# Mutations in a minibinder against a ParB/RepB/Spo0J family partition protein

The target was a ParB/RepB/Spo0J family partition protein from Actinomycetes.

Target sequence: MSARMWSSGEQAEPAGDTSAPNGDRGVAQDAAVAVPVASLLPGDSPRLAGVDPDHVQLLAALPRLPPVLVHRGTMRVVDGMHRLHAARLRGETTLPATFFDGDEKEAFLRAVERNLADGLPLSLHDREAAAVRILAAYRQWSDRAVATAAGLSPTTVGAIRRRFFVPAEGA

Starting binder: SDEDEEFRETIKEKVKALMEKYKDGLFGAKLYILGTAIVKLLDEGDETKAINLLADFTVAVRKQEEAEAQ

The predicted pose of the binder on its target:
């Protein structure tokens, strides 16, 4: 872990919009700031079982943790719930954070994206549950677009769409 | 809007059909509890909570289907 990913202390760069409209570069933000652990709220996680206690213990043993991603408008953790729990186990009062400025639907998409790439990947059931929520939030998206976002096949997404969101024939 | 009302009515119809289809299945009680809550939340206009439970419901249906394949 690079020490330069951990900006802490009195750095006051919370106003910057890290979700640039011309495309997110997909790299870790150098503008992480220290945020009080007590100010962070549980996010809308795609992980149905919540945090894995063994993974939390592993993270708590690391000398440094990568910044969590926080939804600025709500202070809910978009990505990094295991790291938040690990910080609590260590008795840390602050945690490095970067901010996401999109709306709540966009925050959930970003949470799914981050968790698909995680070292502790989303289960098939987690991805199917995420697809239901994405389909409801983005009713006009193609099966292919939802499949990319949820990490599923378009065929699986189409089956889910027909199961819950397409009226019975002749309705 | 009419489109939003139709969206909610479709979900309710599909959920109720699955609750009935699997009422005697291994996950029948769970589907009944979740499905009843989904319908109530949609009738109350709390679509966000209803969709979150629908995500749990879809997993329970999947598990029921897996159990029947054996």
């Amino acid at each position: 872990m690079s020490a330069r990913m951990w900006s802490s202390g009195e750095q006051a760069e919370p106003a910057g919009d890290t979700s640039a409209p011309n495309g997110d570069r997909g790299v870790a933000q150098d503008a992480a700031v220290a945020v009080p652990v007590a100010s962070l709220l549980p996010g809308d996680s795609p992980r149905l079982a919540g945090v894995d206690p063994d993974h939390v213990q592993l993270l708590a043993a690391l000398p440094r943790l990568p910044p969590v991603l926080v939804h600025r408008g709500t202070m809910r953790v978009v990505d990094g719930m295991h790291r938040l729990h690990a910080a609590r186990l260590r008795g840390e009062t602050t945690l490095p954070a970067t901010f996401f400025d999109g709306d709540e639907k966009e925050a959930f998409l970003r949470a799914v994206e981050r968790n698909l790439a995680d070292g502790l990947p989303l289960s098939l059931h987690d991805r199917e549950a995420a697809a239901v929520r994405i389909l409801a939030a983005y009713r006009q998206w193609s099966d292919r677009a939802v499949a990319t976002a949820a990490g599923l096949s378009p065929t699986t997404v189409g089956a889910i769409r027909r199961r819950f969101f397409v009226p019975a024939e002749g309705a | 809007s009419d489109e939003d009302e139709e969206f909610r009515e479709t979900i309710k119809e599909k959920v109720k059909a699955l609750m009935e289809k699997y009422k005697d299945g291994l996950f029948g009680a769970k589907l009944y509890i979740l499905g009843t809550a989904i319908v109530k939340l949609l009738d109350e206009g709390d679509e966000t909570k209803a969709i979150n439970l629908l995500a749990d419901f879809t997993v329970a249906v999947r598990k029921q289907e897996e159990a029947e394949a054996q």

All structures and binding effects described here came from computation, not measurement.

## E6T

E6T was evaluated against the starting design, the first incumbent, and the predicted verdict was neutral. E6, in binder helix 1, only grazed target P167, and threonine made no stable contact, so there was apparently little to lose. The mutation was not kept.

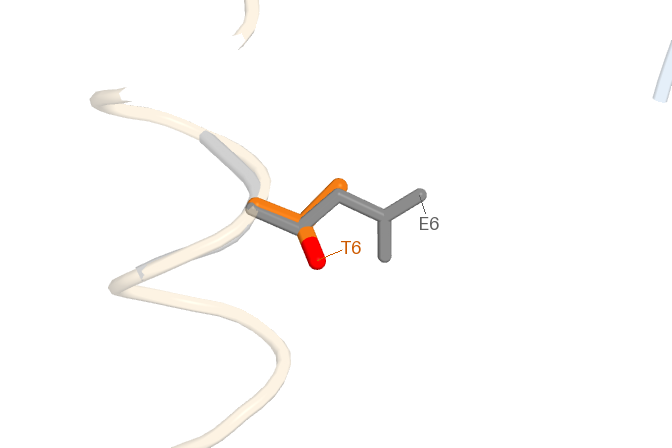
E6T, with the old binder superposed on the new pose, the old side chain gray and the new one orange; target residues, otherwise blue, are too distant to appear. Dashes in these pictures mark polar contacts in a single prediction; some don't hold up in repeat predictions, and the text doesn't count them.

## F7I

Carrying F7I, the binder was predicted to attach less firmly. In helix 1, F7 lay against target A136, R139 and F165, whereas isoleucine reached only F165. Binder L54 also lost its contact with target F165, although binder R62 gained packing against target E128. The broad aromatic ring probably spanned a patch that a shorter, branched side chain could not cover. F7 was retained.

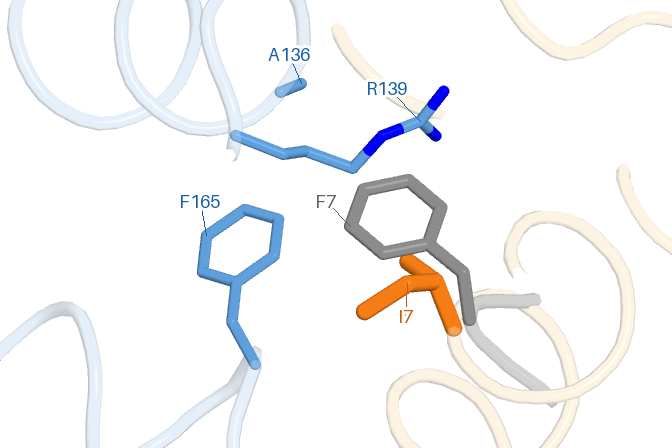
F7I beside target A136, R139 and F165.

## E6D+E13T+E66N

Next to the incumbent, the E6D+E13T+E66N design was predicted to bind about equally well. The marginal contacts of binder E6 with target P167 and of binder E66, in helix 3, with target H125 disappeared. Position 13, in helix 1, had no stable partner before or after. None of the mutations was carried forward.

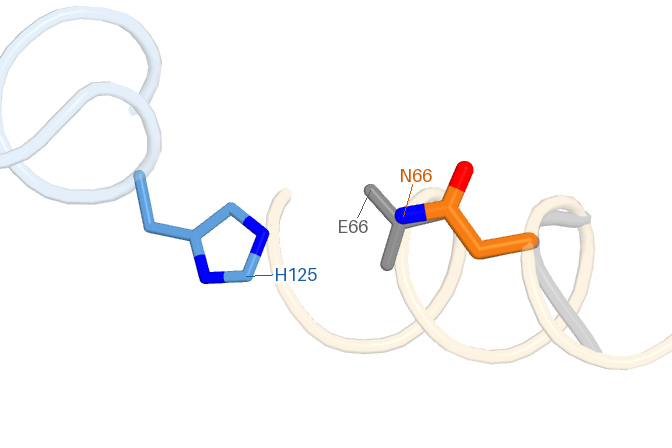
E66N beside target H125.

## T58H

T58H tightened the binder's modelled hold on the target. In helix 3, T58 had touched target V132 and F164. Histidine preserved those contacts, extended the packing to target E128, I160 and R163, and formed hydrogen bonds with E128 and R163. The larger ring probably filled space that threonine had left open, while its nitrogens suited the charged residues bordering this hydrophobic patch. The gain came despite a close approach between the positive charges of binder R62 and target R163. This design became the incumbent.

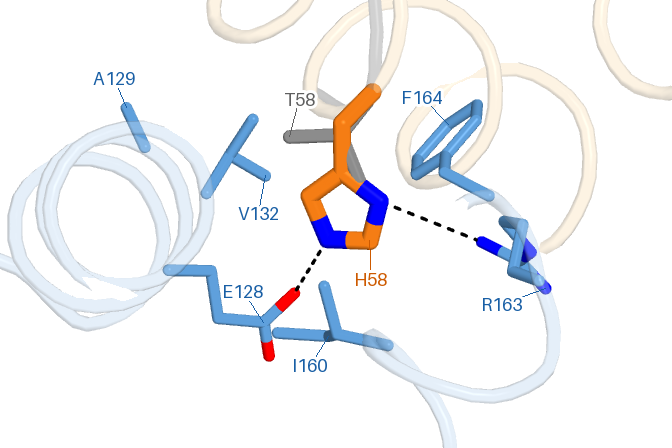
T58H among target E128, A129, V132, I160, R163 and F164.

## A50G

For A50G, the computed verdict was neutral. Neither alanine nor glycine at this helix 3 position engaged the target consistently. Glycine generally destabilizes helices, but no clear penalty appeared here. The incumbent stood.

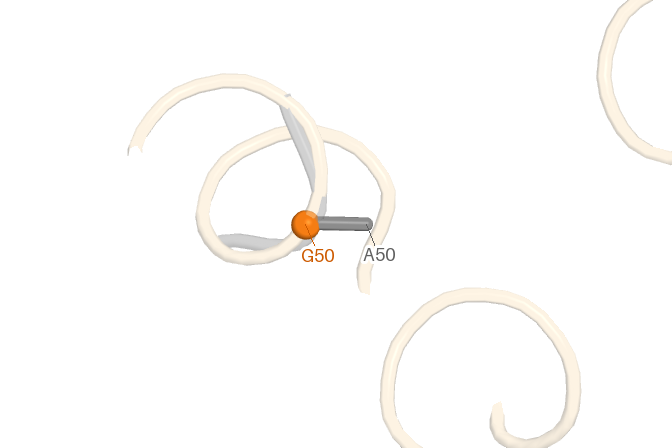
A50G, with no target residue near enough to be shown.

## E13K

With E13K, the binder was expected to attach about as firmly as the incumbent. Neither side chain at this helix 1 position held a target contact, which probably explained why the charge could be reversed. A new contact between binder V15 and target F164 brought no evident benefit, and the mutation was set aside.

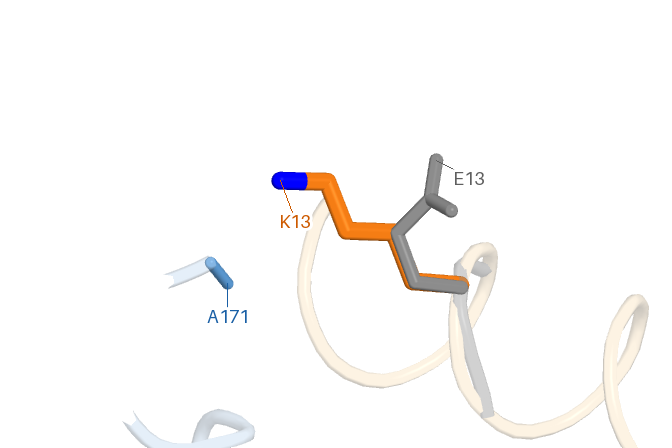
E13K with target A171.

## H58F

Compared with the incumbent, the H58F design bound about equally well in the prediction. Phenylalanine lost the hydrogen bonds to target E128 and R163 but still packed against both, as well as V132, I160 and F164. The close approach of binder R62 to target R163 also disappeared. This suggested that filling the site with a ring mattered more than hydrogen bonding, although reduced repulsion may have offset the lost bonds. H58 stayed.

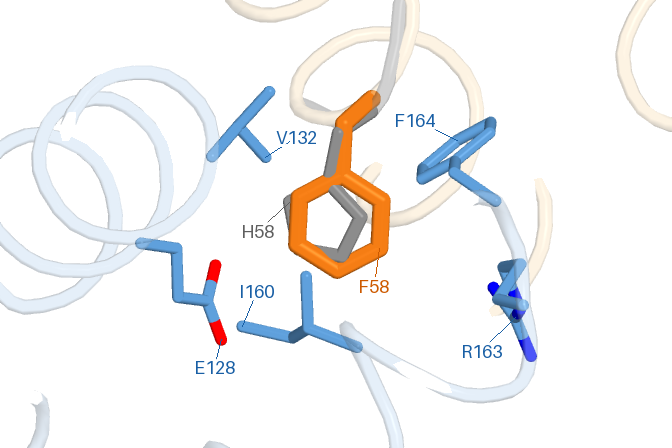
H58F among target E128, V132, I160, R163 and F164.

## I11V

I11V left the predicted hold essentially as it was. Both isoleucine and valine at this helix 1 position rested against target F165, so the smaller hydrophobic side chain appeared sufficient. The incumbent kept I11.

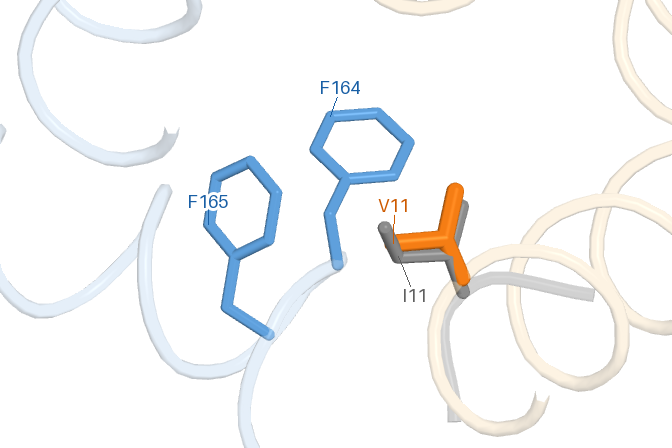
I11V beside target F164 and F165.

## E13K+L26K+T48I

E13K+L26K+T48I received a neutral verdict in the prediction. The positions lay in helix 1, a loop and helix 3, respectively, and none had a lasting target contact before or after mutation. Binder V15 again met target F164, as it had with E13K alone. The combination was not adopted.

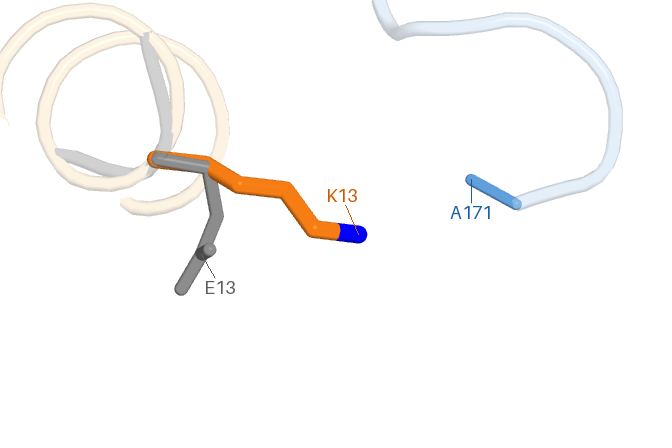
E13K in the combined design, with target A171.

## T10D+H58N+V59L

Carrying T10D+H58N+V59L, the binder was predicted to attach far less firmly. In helix 1, T10 had packed against target F165, V166 and P167; aspartate kept only P167 and added a hydrogen bond to the backbone of target A168. In helix 3, N58 still touched target V132 and F164 and hydrogen-bonded to R163, but lost the bond to E128 and the wider packing of histidine. Binder L59 retained target H125 but not target L48, which valine had reached in the incumbent.

Elsewhere, binder K14 lost its packing against target R163 and its bond to the V166 backbone, and binder L18 separated from target F164. Poorer packing along both helices plausibly caused the decline, but no single mutation could be blamed. All were discarded.

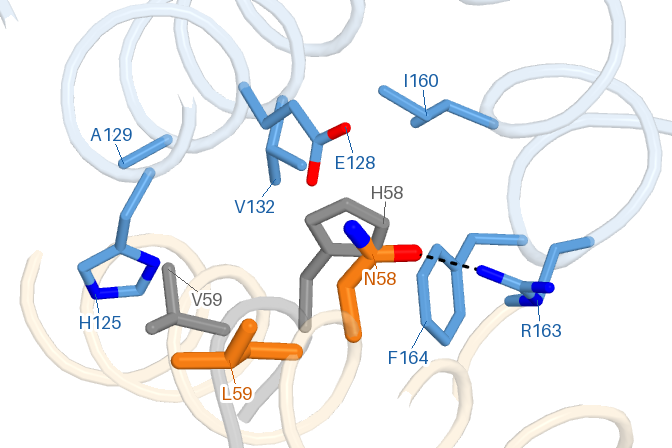
H58N+V59L with target H125, E128, A129, V132, I160, R163 and F164.

## K14I+V59A+R62A

Relative to the incumbent, the K14I+V59A+R62A design was predicted to bind far worse. It could not be placed reliably on the target, so its contacts were unknown. Previously, K14 in helix 1 had hydrogen-bonded to the backbone of target R162 and V166. In helix 3, V59 had touched target L48 and H125, and R62 had formed a salt bridge with target E128. Isoleucine and alanine side chains cannot supply those polar interactions, a likely source of the loss, although the individual effects were not separated. The incumbent remained.

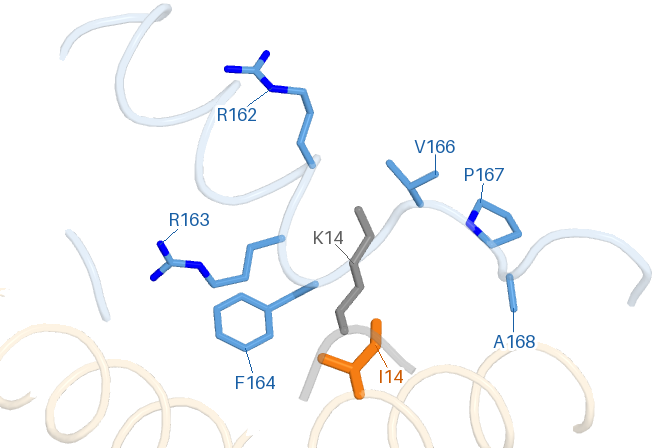
K14I with target R162, R163, F164, V166, P167 and A168.

## E6A+I33T+F57G

E6A+I33T+F57G made the computed hold tighter than the incumbent's. E6A removed a glancing contact between helix 1 and target P167, while position 33, in helix 2, had no stable target contact in either form. F57G removed a helix 3 ring that had rested on target F164. Binder H58 stopped packing against target R163, and binder R62 no longer sat close to that like charge.

Relief of repulsion may have helped, but the contacts did not clearly explain the gain, and none of these mutations was tested alone. All three joined T58H in the new incumbent.

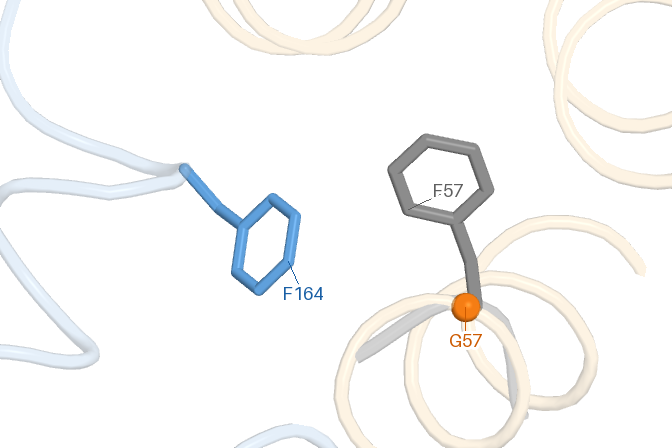
F57G beside target F164.

## N52Q+E65Q+E66Y

The predicted verdict on N52Q+E65Q+E66Y was a large loss. In the incumbent, these helix 3 residues all made polar contacts: N52 hydrogen-bonded to target R133, E65 formed a salt bridge with target R163, and E66 by then hydrogen-bonded to target H125. The mutant yielded no trustworthy binding geometry. Lengthening the amide and removing two negative charges may together have spoiled the match to this arginine-rich surface. The design was dropped.

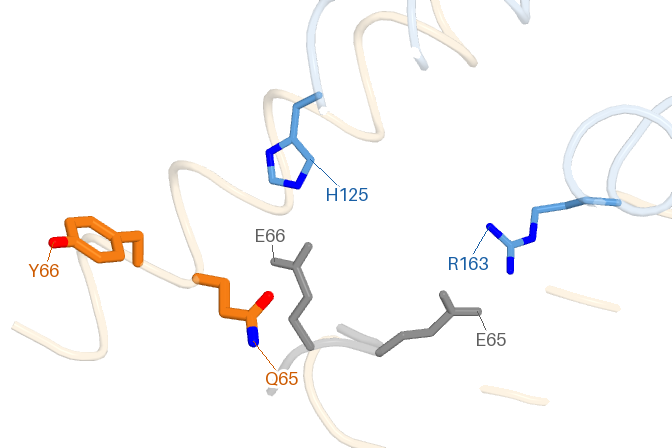
E65Q+E66Y superposed on the earlier design's pose, with target H125 and R163.

## E13K with E6A+I33T+F57G+T58H

With E13K added to the new incumbent, the binder was expected to attach with about equal firmness. Position 13 in helix 1 again lacked a persistent target partner with either charge. The mutation was not retained.

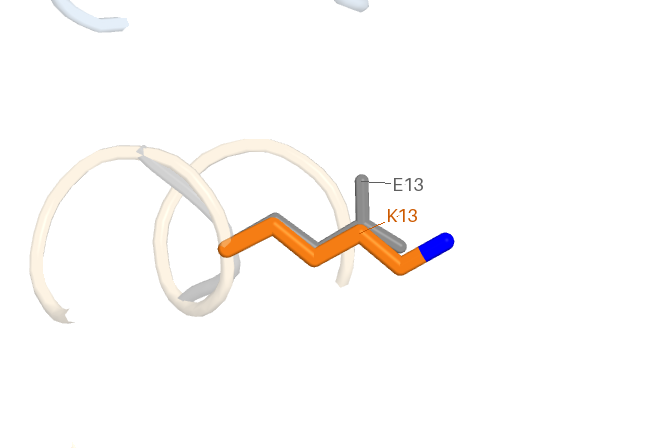
E13K, with no target residue within drawing distance.

## D4E+K14E+R62E

Against the incumbent, the D4E+K14E+R62E design showed far worse predicted binding. Binder D4, in helix 1, had formed a salt bridge with target R139, and binder R62 another with target E128. Binder K14 had bonded to the target backbone at R162 and V166, near the end of a helix, where exposed carbonyls generally favor a positive charge.

No dependable pose emerged for the mutant. D4E conserved its charge, whereas K14E removed a hydrogen-bond donor and R62E would have set one acid against another. The reversals were thus the likelier causes, though neither was isolated. The incumbent was unchanged.

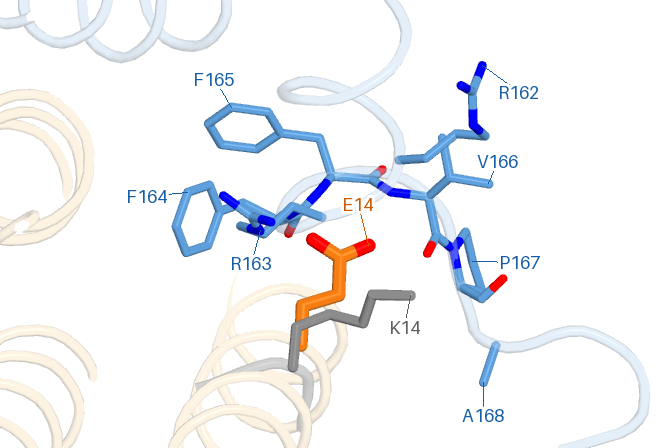
K14E superposed on the earlier design's pose, with target residues R162 through A168.

## F7E+L54H+V61K

F7E+L54H+V61K left the modelled hold far looser. In the incumbent, F7 in helix 1 covered target A136, R139 and F165. In helix 3, L54 nestled against target V132, F164 and F165, and V61 touched target R163. The mutant's placement was too uncertain to assign contacts. Polar side chains probably suited the hydrophobic patch poorly, and lysine may have repelled target R163, but their separate contributions were unresolved. None was kept.

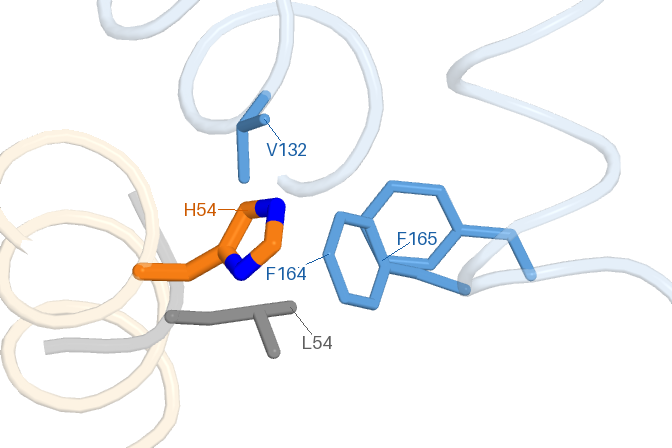
L54H superposed on the earlier design's pose, with target V132, F164 and F165.

## E6A+I33T+F57G+T58H

The best design overall carried E6A+I33T+F57G+T58H. It was predicted to bind far better than the starting design, and its interface was modelled with confidence.

Final binder: SDEDEAFRETIKEKVKALMEKYKDGLFGAKLYTLGTAIVKLLDEGDETKAINLLADGHVAVRKQEEAEAQ

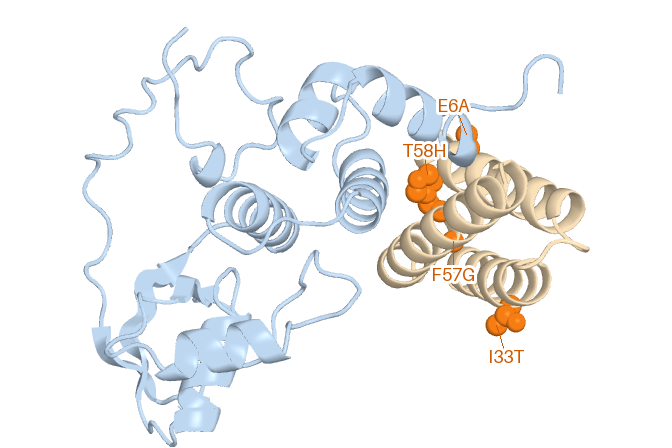
The final complex, with the target pale blue, the binder pale orange and the side chains that differ from the start as orange spheres.

The predictions favored a binder whose helices 1 and 3 covered target V132, A136, F164 and F165 with hydrophobic side chains, supplied by F7, I11, L18, I51, L54 and A55. Phenylalanine outperformed isoleucine at binder position 7, while valine sufficed at 11. Position 58 gave the only gain traced to a single mutation and favored a ring, histidine or phenylalanine, that reached target E128 and I160. The ring at binder position 57 was dispensable, at least alongside E6A+I33T.

Around this core, the favored designs kept threonine at 10 against target F165 to P167 and lysine at 14 against the target backbone. They also paired binder N52 with target R133, acidic D4 and E65 with target R139 and R163, and basic R62 with target E128. Support for these positions came only from contacts and combined mutations. Binder positions with little target contact, such as 6, 13 and 50, tolerated change but offered no gain when mutated alone. The predictions argued against replacing the ring at 7, and against combinations that put polar residues on the hydrophobic patch or removed or reversed the charges around it.